# Antibody mutations against a Ralstonia DUF995 domain-containing protein

The target is a DUF995 domain-containing protein from Ralstonia, and the chain used here may be only one domain of it. The antibody covers a face built mostly from neighboring strands, edged by a few loops. The surface is mixed: methionines, tyrosines and small nonpolar residues lie among acids, arginines, glutamines and histidines. A binder therefore has to offer both nonpolar contact and well-placed polar or charged groups. The structures and the binding changes described below were all computed by a model that judges predicted interfaces; none was measured.

Target sequence: MGVALLCVSTVAFAQSEFKHLSAAEIKKAIVGKKLTDGAHWSDKFMPDGTLESIMHGQVQNGRWSVRGGQLCMAYPERKKTAEECYEVWRRGQVLEYRRDGVGIAQGDLVNK

Starting antibody: VH: EVQLVESGGGLVQPGGSLRLSCAASGYNIRYFDTHWVRQAPGKGLEWIGGINPGRGFTIFSPKFKGRFTISADTSKNTAYLQMNSLRAEDTAVYYCARFPTLLSSGYWGQGTLVTVSS VL: DIQMTQSPSSLSASVGDRVTITCRASSSLSGNSFHWYQQKPGKAPKLLIYSVSNLQSGVPSRFSGSRSGTDFTLTISSLQPEDFATYYCQQYSKSETFGQGTKVEIK

In silico complex, binder last:
Amino acid sequence: MGVALLCVSTVAFAQSEFKHLSAAEIKKAIVGKKLTDGAHWSDKFMPDGTLESIMHGQVQNGRWSVRGGQLCMAYPERKKTAEECYEVWRRGQVLEYRRDGVGIAQGDLVNK
Amino acid sequence: EVQLVESGGGLVQPGGSLRLSCAASGYNIRYFDTHWVRQAPGKGLEWIGGINPGRGFTIFSPKFKGRFTISADTSKNTAYLQMNSLRAEDTAVYYCARFPTLLSSGYWGQGTLVTVSS
Amino acid sequence: DIQMTQSPSSLSASVGDRVTITCRASSSLSGNSFHWYQQKPGKAPKLLIYSVSNLQSGVPSRFSGSRSGTDFTLTISSLQPEDFATYYCQQYSKSETFGQGTKVEIK
Repeated sequence: MGVALLCVSTVAFAQSEFKHLSAAEIKKAIVGKKLTDGAHWSDKFMPDGTLESIMHGQVQNGRWSVRGGQLCMAYPERKKTAEECYEVWRRGQVLEYRRDGVGIAQGDLVNK
Repeated sequence: EVQLVESGGGLVQPGGSLRLSCAASGYNIRYFDTHWVRQAPGKGLEWIGGINPGRGFTIFSPKFKGRFTISADTSKNTAYLQMNSLRAEDTAVYYCARFPTLLSSGYWGQGTLVTVSS
Repeated sequence: DIQMTQSPSSLSASVGDRVTITCRASSSLSGNSFHWYQQKPGKAPKLLIYSVSNLQSGVPSRFSGSRSGTDFTLTISSLQPEDFATYYCQQYSKSETFGQGTKVEIK
């Protein structure tokens, strides 16, 4: 069997080998790590609850926490700071944020 | 069925203001970027900026910071482009769009014409 | 910032011709958020190729996309009458940019 590493195009497989992470598993997966789609966004989760998000090369500083088994993110720099919480699903080194059954964002965990 | 529909275009004098709307259906704009792109007559596509209402990001091409603002009302599933201090060179068709990602398809509205003229 | 330089800016071709359009990024792009669009007069742009090489549903297989370093290529293997249009590339990783467009005209 040729090992076809499909570390890719999970869009083609909207099927689940993803595992829904508990609160403890979310913390273990993301603390000190960066999640990125390798393209236009990244989220860096510092141990002190600091969040650095980048979108289109534009940095947004915020906070992260885990509440109710969900990853919650807020950006106090905005005048009306809305906290948004997501389920986190995992397959290997790939995480997917989900909300209301919809996959919102998918990225690779990296150590930078 | 996903649709994006722009509205609010029209004739406006130089120095004036106009607010464009982008009404989305078939999905919740809270969870996706909505972008504005314009095209002057006979010219190419020019990205203005975008918003992700759920994550609270608003992002702009460096060219458009200051005169234009982008907002959204998630209860109406609608994004907005506020344009101020309009000039003749702002005459264009304005599109709203959702760009494709690994997880989701892209969609464009049909555009709304803004004409800035005395 | 990244500039996308699309070439050629226009071309004339006959039905059946192989057409190649190139976009060059001014610096390295991380990831594959790079797309190709077709636009006909009076219409919104239509997505052809997403994420470098993936064919959008409903787009004929004569369209293909590829990447070599900072060069991105759209190929139409055998031009059809409905393919006369303007084509745009888009990168979506840093400060967004579109290429300036390539107009494909009937010879």

Residues are numbered sequentially along each chain.

In the starting model the heavy chain covered most of the strands. Arg30 in CDR-H1 paired with target Glu84, and Arg55 in CDR-H2 formed a salt bridge with target Asp43. Heavy Phe57 lay against target Met55, Gln60, Tyr75 and Arg78, while heavy Leu103 in CDR-H3 met target Ala105 and Gln106. The light chain sat over the loops around target Gly38 to His40 and over His56.

## Heavy Leu103Ile + light Ser33Gly

The predicted effect of heavy Leu103Ile + light Ser33Gly on binding was positive, and the pair was carried into the parent sequence. Heavy Ile103 kept the CDR-H3 contact with target Ala105 and Gln106, one nonpolar side chain replacing another of equal size. Light residue 33, in CDR-L1, had only grazed target Ala39 and His40; as glycine it still grazed Ala39. A backbone hydrogen bond between light Ser95 and target His56 disappeared. The listed contacts do not explain the gain, and the two mutations were not separated.

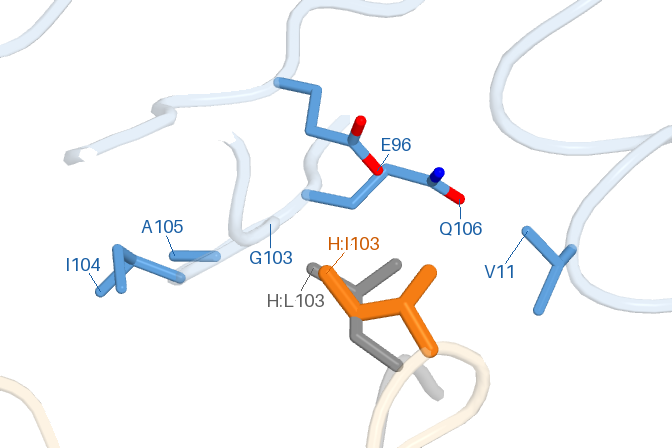
Heavy Leu103Ile in close-up, with the old side chain in gray, the new one in orange and target residues including Glu96, Ala105 and Gln106 in blue. The close-ups each come from a single predicted structure, whose polar contacts are dashed; the description keeps to bonds found in a majority of the models.

## Heavy Tyr31Arg + heavy Phe32Leu

If heavy Tyr31Arg + heavy Phe32Leu were tested, the prediction is that it would come out far behind the parent sequence, which stayed as it was. Both residues sit in CDR-H1. Tyr31 had hydrogen bonded to target Arg99 and rested on Arg99 and Ile104; Arg31 made a salt bridge with target Glu96 instead. Phe32 had touched target Ile104, but Leu32 made no lasting contact. The binder also shifted, and the salt bridge from heavy Arg30 to target Glu84 was lost. One likely reason is the loss of two aromatic side chains from this patch, though the step cannot say which mattered more.

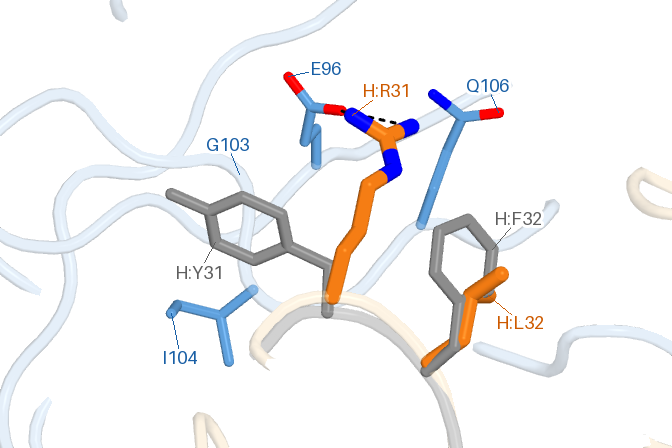
Heavy Tyr31Arg and Phe32Leu, with the old binder laid onto the new pose, near target Glu96, Gly103, Ile104 and Gln106.

## Heavy Arg30Leu

Summary for heavy Arg30Leu: a neutral change, by prediction, so the parent sequence did not move. Arg30, in CDR-H1, had paired its positive charge with target Glu84. Leu30 could not form that salt bridge, but it still lay against the same glutamate. The nonpolar contact may have made up for the lost charge pair, which suggests that the salt bridge contributed little on balance in this parent.

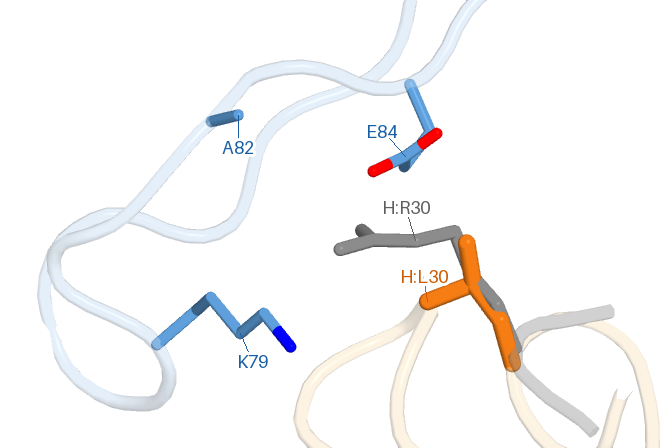
Heavy Arg30Leu beside target Lys79, Ala82 and Glu84.

## Heavy Gly54Tyr + heavy Arg55Asp

The heavy Gly54Tyr + heavy Arg55Asp variant was predicted to bind the target much less avidly than the parent sequence, and it was dropped. The two positions are adjacent in CDR-H2. Gly54 had made only slight contact with target Glu84, whereas Arg55 held a salt bridge with target Asp43 and both hydrogen bonded to and lay against Tyr75. The model could not place the variant reliably, so its new contacts cannot be read. A plausible reason is charge: Asp55 would set a negative group where an arginine had paired with an acid. Tyr54 may also have played a part.

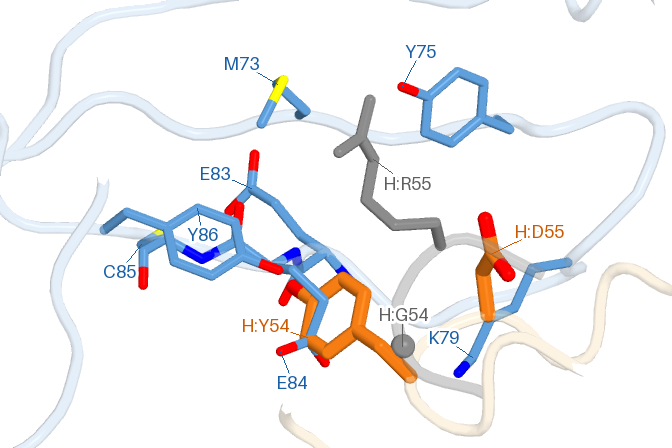
Heavy Gly54Tyr and Arg55Asp, with the variant laid onto the earlier pose, near target Tyr75, Glu84 and Tyr86.

## Heavy Asn52Tyr

If heavy Asn52Tyr were engineered into this binder, the target was predicted to find it a tighter partner, and the mutation joined the parent sequence. Asn52, in CDR-H2, had made no lasting contact with the target. Tyr52 lay against target Met55 and hydrogen bonded to His56. Nearby, heavy Tyr31 exchanged its hydrogen bond to target Arg99 for one to Asp100, and light Ser30 lost its bond to the backbone of Gly38. As this was a single mutation, the gain belongs to it. Tyrosine probably suited the spot because it offers both an aromatic face and a polar group.

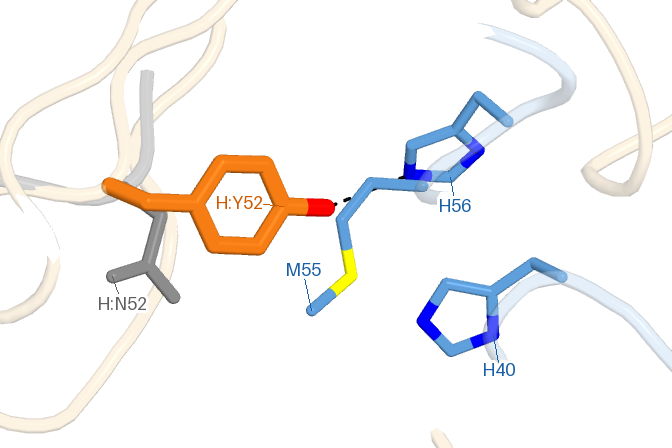
Heavy Asn52Tyr near target His40, Met55 and His56.

## Heavy Gly56Gln + heavy Phe57Asp

The predicted effect of heavy Gly56Gln + heavy Phe57Asp on binding was strongly negative, and the parent sequence was kept. In CDR-H2, the backbone of Gly56 had hydrogen bonded to target Arg78, and Phe57 had covered target Met55, Gln60, Tyr75 and Arg78. The variant had no dependable modelled position. Replacing a large aromatic side chain with a small charged one probably cost much of the nonpolar contact, but Gln56 changed at the same time and its share is unknown.

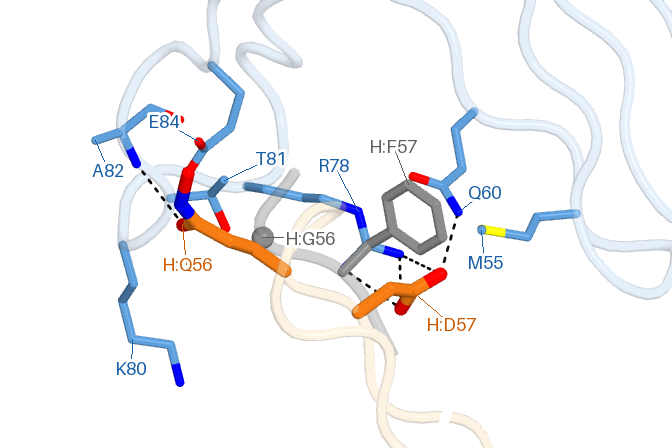
Heavy Gly56Gln and Phe57Asp near target Met55, Gln60 and Arg78.

## Heavy Arg55Asp + light Ser30Asn

If heavy Arg55Asp + light Ser30Asn were tested, it would be expected to land far behind the parent sequence, which was retained. Heavy Arg55 had by now gathered a salt bridge with target Asp43, hydrogen bonds to Ser53 and Tyr75, and contact with Met55, Met73 and Tyr75. Light Ser30, in CDR-L1, only brushed target Gly38 and Ala39. Once again the model gave no trustworthy placement. The reversed charge at heavy 55 is the likelier cause, given how much that arginine had been doing, although light Asn30 was not tried alone.

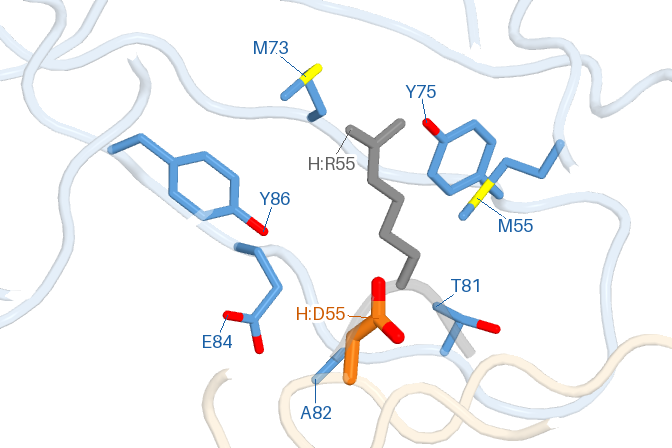
Heavy Arg55Asp near target Met55, Met73 and Tyr75.

## Heavy Phe32Asn + heavy Gly56Tyr

Summary for heavy Phe32Asn + heavy Gly56Tyr: a neutral change in the prediction, and not one carried forward. In CDR-H1, Phe32 had touched target Val102, and Asn32 lost that contact. In CDR-H2, Tyr56 kept the backbone hydrogen bond to target Arg78 and added side-chain contact with Arg78, Lys79 and Ala82. Heavy Tyr31 also moved back to hydrogen bond with target Arg99 and Glu84. The new contacts may have offset the lost one, but the pair does not show what either mutation would do alone.

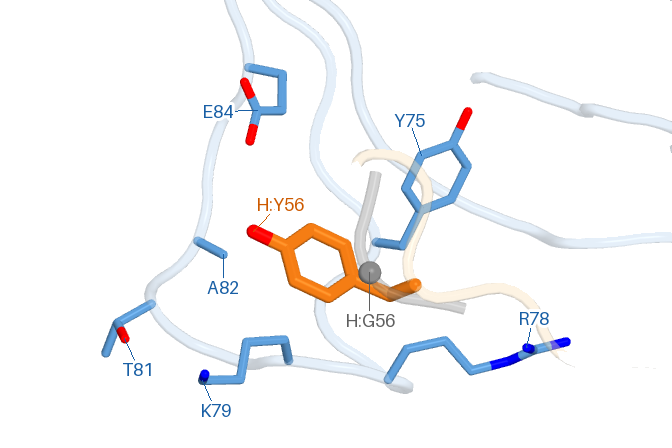
Heavy Gly56Tyr near target Arg78, Lys79 and Ala82.

## Heavy Gly54Ser + light Ser93Lys

The heavy Gly54Ser + light Ser93Lys variant was predicted to bind the target less avidly than the parent sequence, which remained in place. Heavy Ser54 gained a backbone hydrogen bond to target Tyr86. In CDR-L3, the side chain of light Ser93 had hydrogen bonded to the backbone of target Ala39. Lys93 lost that bond, though it still lay against Ala39 and formed a backbone hydrogen bond with Gly57. The long, charged lysine may have suited this small nonpolar neighbor poorly, but the contacts are mixed and do not settle the cause.

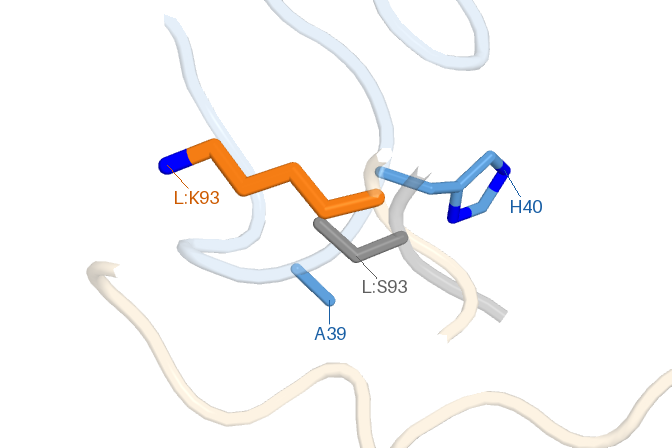
Light Ser93Lys near target Ala39 and His40.

## Heavy Arg55Met + light Lys94Gln

If heavy Arg55Met + light Lys94Gln were engineered into this binder, the target was predicted to find it a looser partner; the parent sequence stood. Heavy Met55 kept contact with target Met55 and Tyr75 and gained a backbone hydrogen bond to Arg78. It lost the salt bridge with target Asp43 and the side-chain hydrogen bonds to Ser53 and Tyr75. Light residue 94, in CDR-L3, made the same faint contact with target His56 and Gly57 before and after. The loss therefore probably reflects the missing positive charge at heavy 55, though the mutations were made together.

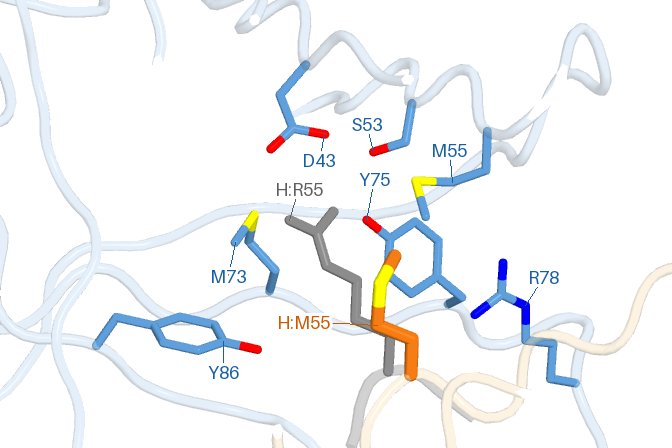
Heavy Arg55Met near target Asp43, Ser53, Met55 and Tyr75.

## Light Tyr92Lys

The predicted effect of light Tyr92Lys on binding was negative, so it was not kept. Tyr92, in CDR-L3, lay against target His40 and His56. Lys92 stayed against both and even added a backbone hydrogen bond to His56. Elsewhere, heavy Tyr52 lost its hydrogen bond to target His56, and heavy Gly56 lost its backbone bond to Arg78. Lysine has no aromatic ring to set against the histidines, which is a likely reason for the loss. This was a single mutation, so position 92 itself is implicated.

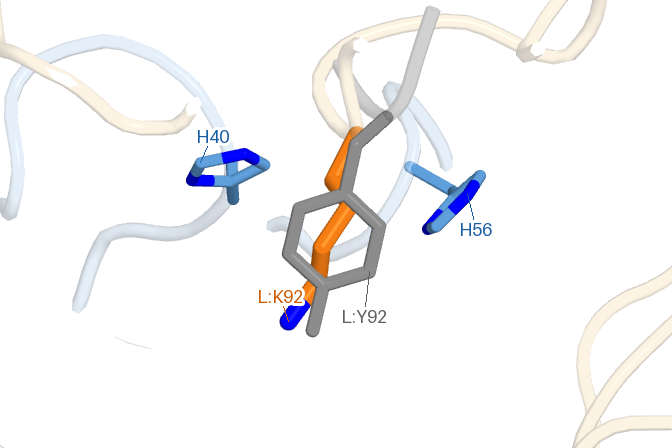
Light Tyr92Lys near target His40 and His56.

## Light Gly31His

If light Gly31His were tested, it would be expected to come out level with the parent sequence, which was left unchanged. Gly31, in CDR-L1, had shared a backbone-to-backbone hydrogen bond with target Gly38. His31 gave that up, but its side chain hydrogen bonded to the backbone of target Ala39 and lay against that residue. Other light-chain bonds, from Ser93 to Ala39 and from Ser95 to His56, were lost. The exchange of contacts appears to have roughly balanced out.

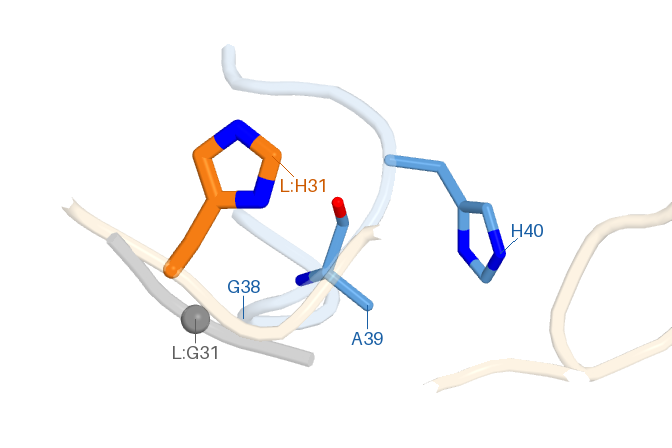
Light Gly31His, with the old binder laid onto the new pose, near target Gly38, Ala39 and His40.

## Heavy Asp33Glu + light Ser95Tyr

Summary for heavy Asp33Glu + light Ser95Tyr: a predicted improvement, and both mutations entered the parent sequence. Heavy Asp33, in CDR-H1, had made no lasting contact; Glu33 hydrogen bonded to target His40 and His56. In CDR-L3, light Tyr95 kept the backbone hydrogen bond with target His56 and added one to Gln58. Heavy Phe57 also came to rest on His56. Both new side chains are longer than the ones they replaced, which may have let them reach polar partners. The step does not divide the gain between them.

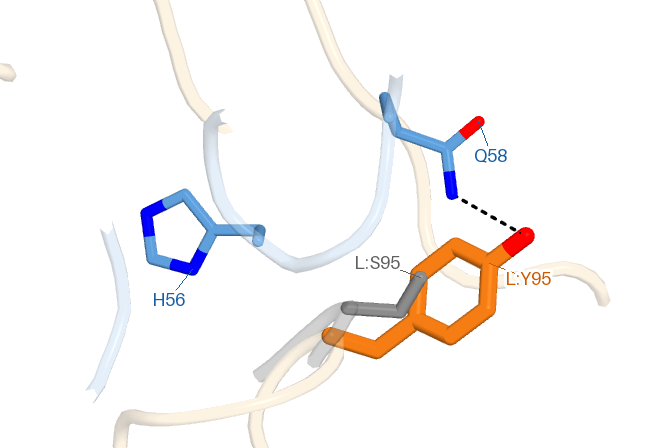
Light Ser95Tyr near target His56 and Gln58.

## Heavy Ile59Leu + light Ser93Asp

The heavy Ile59Leu + light Ser93Asp variant was predicted to bind the target less avidly than the parent sequence, and neither mutation was kept. In CDR-H2, Leu59 held the same contacts with target His56 and Gln58 that Ile59 had made. Light Asp93 still lay against target Ala39 but lost the hydrogen bond to its backbone. Heavy Phe57 also lost contact with His56 and Gln58. The lost bond at light 93 may have contributed, but Leu59 cannot be ruled out.

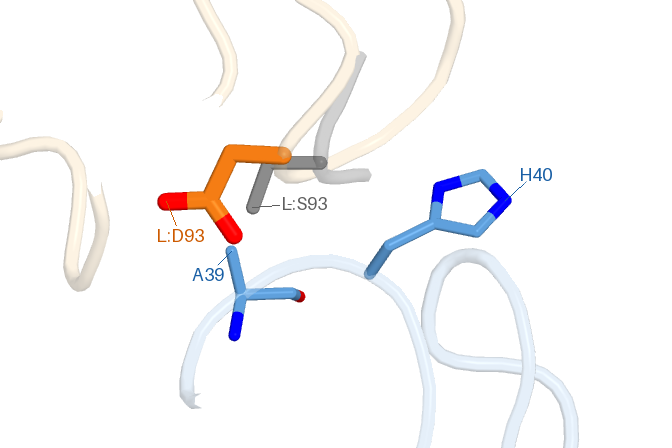
Light Ser93Asp near target Ala39 and His40.

## Heavy Tyr31Ala

If heavy Tyr31Ala were engineered into this binder, the target was predicted to find it a looser partner, and the parent sequence held. Tyr31 had hydrogen bonded to target Glu84 and Arg99 and lain against Tyr86, Arg99 and Ile104. Ala31 kept only the contact with Ile104. Alanine has neither an aromatic ring nor a polar side chain, so the loss is easy to rationalize. Because nothing else was changed, it points directly to the tyrosine.

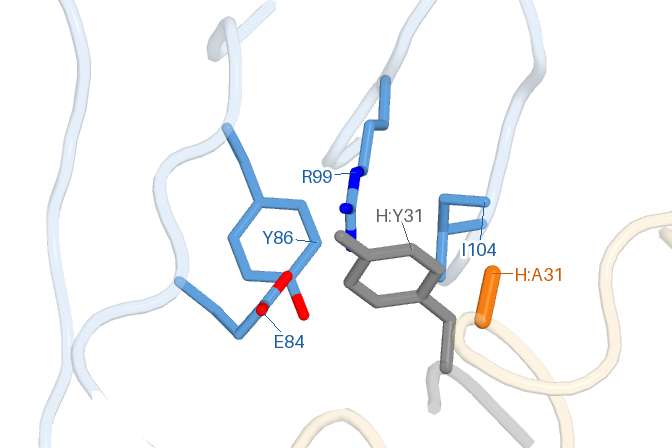
Heavy Tyr31Ala near target Glu84, Tyr86, Arg99 and Ile104.

## Light Lys94Ile + light Tyr95Ser

The predicted effect of light Lys94Ile + light Tyr95Ser on binding was negative, and the parent sequence was retained. Both residues are in CDR-L3. Ile94 made only passing contact with the target, much as Lys94 had. Ser95 lost both the backbone hydrogen bond with target His56 and the bond to Gln58, leaving a slight touch on His56. The loss probably came mostly from the shorter side chain at 95, although residue 94 changed with it.

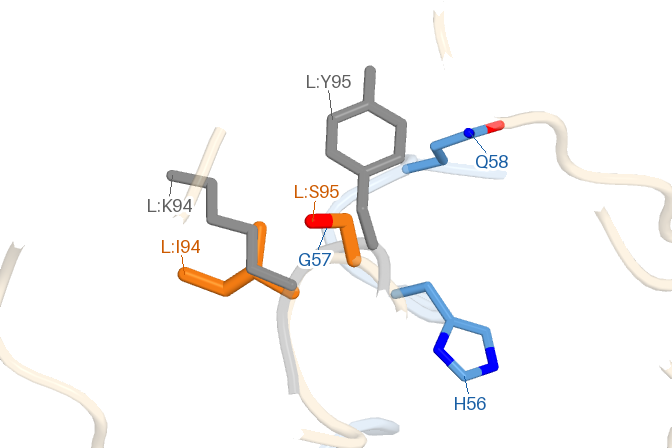
Light Lys94Ile and Tyr95Ser near target His56, Gly57 and Gln58.

## Heavy Arg30Leu + heavy Tyr52Val

If heavy Arg30Leu + heavy Tyr52Val were tested, the prediction puts it behind the parent sequence, which again did not change. Leu30 kept contact with target Glu84 but lost the salt bridge. Val52 still lay against target Met55, with a smaller side chain and no aromatic ring. Arg30Leu alone had been neutral in an earlier parent, so Tyr52Val is the likelier source of the loss, but that parent was different and the question stays open.

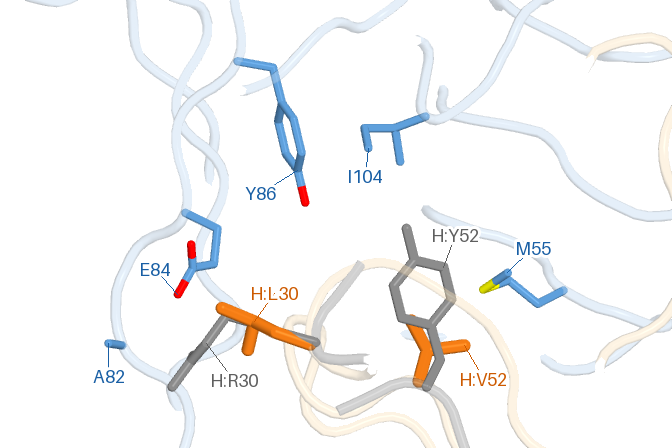
Heavy Arg30Leu and Tyr52Val near target Met55, Glu84 and Tyr86.

## The final sequence

The best predicted design was the parent sequence formed at heavy Asp33Glu + light Ser95Tyr. It also carried heavy Leu103Ile, heavy Asn52Tyr and light Ser33Gly, and it was predicted to bind far better than the starting antibody.

Final antibody: VH: EVQLVESGGGLVQPGGSLRLSCAASGYNIRYFETHWVRQAPGKGLEWIGGIYPGRGFTIFSPKFKGRFTISADTSKNTAYLQMNSLRAEDTAVYYCARFPTLISSGYWGQGTLVTVSS VL: DIQMTQSPSSLSASVGDRVTITCRASSSLSGNGFHWYQQKPGKAPKLLIYSVSNLQSGVPSRFSGSRSGTDFTLTISSLQPEDFATYYCQQYSKYETFGQGTKVEIK

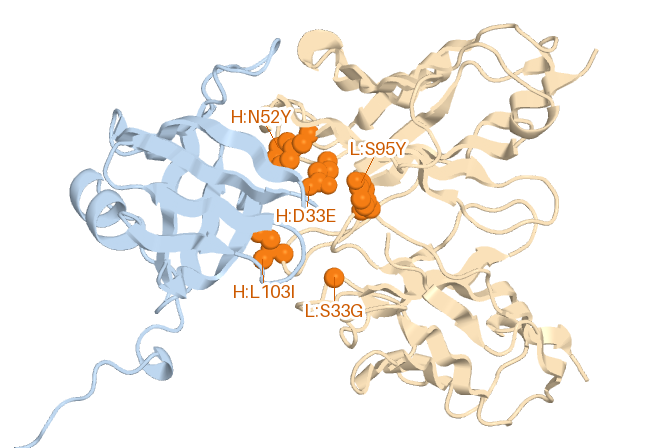
The whole final complex, with the target in pale blue, the binder in pale orange and the side chains that differ from the start as orange spheres.

## What this target wants from a binder

The predictions favor a heavy chain that carries most of the interface. Position 31 should stay tyrosine: alanine alone weakened predicted binding, and arginine did so in a pair. Position 52 favors tyrosine, which helped by itself against target Met55 and His56. Position 55 favors arginine facing target Asp43. Aspartate came with large predicted losses twice and methionine with a smaller one, though always alongside another mutation. Phe57 looks worth keeping as a large aromatic residue, on the evidence of a single paired step.

Around target His40, His56 and Gln58, the predictions favor light Tyr92, whose replacement by lysine was costly on its own. Heavy Glu33 and light Tyr95 arrived together, so their separate values are uncertain, but returning light 95 to serine, together with a change at 94, was unfavorable. Light 93 seems best left as a small serine beside target Ala39, since both charged replacements came with losses, again in pairs.

Some positions looked more tolerant. Heavy 30 accepted leucine and light 31 accepted histidine without a predicted change. Tyrosine at heavy 56 was neutral when paired with Phe32Asn. The main things to avoid are an acid at heavy 55, the loss of aromatic side chains at heavy 31 or light 92, and the assumption that one more contact must mean tighter predicted binding.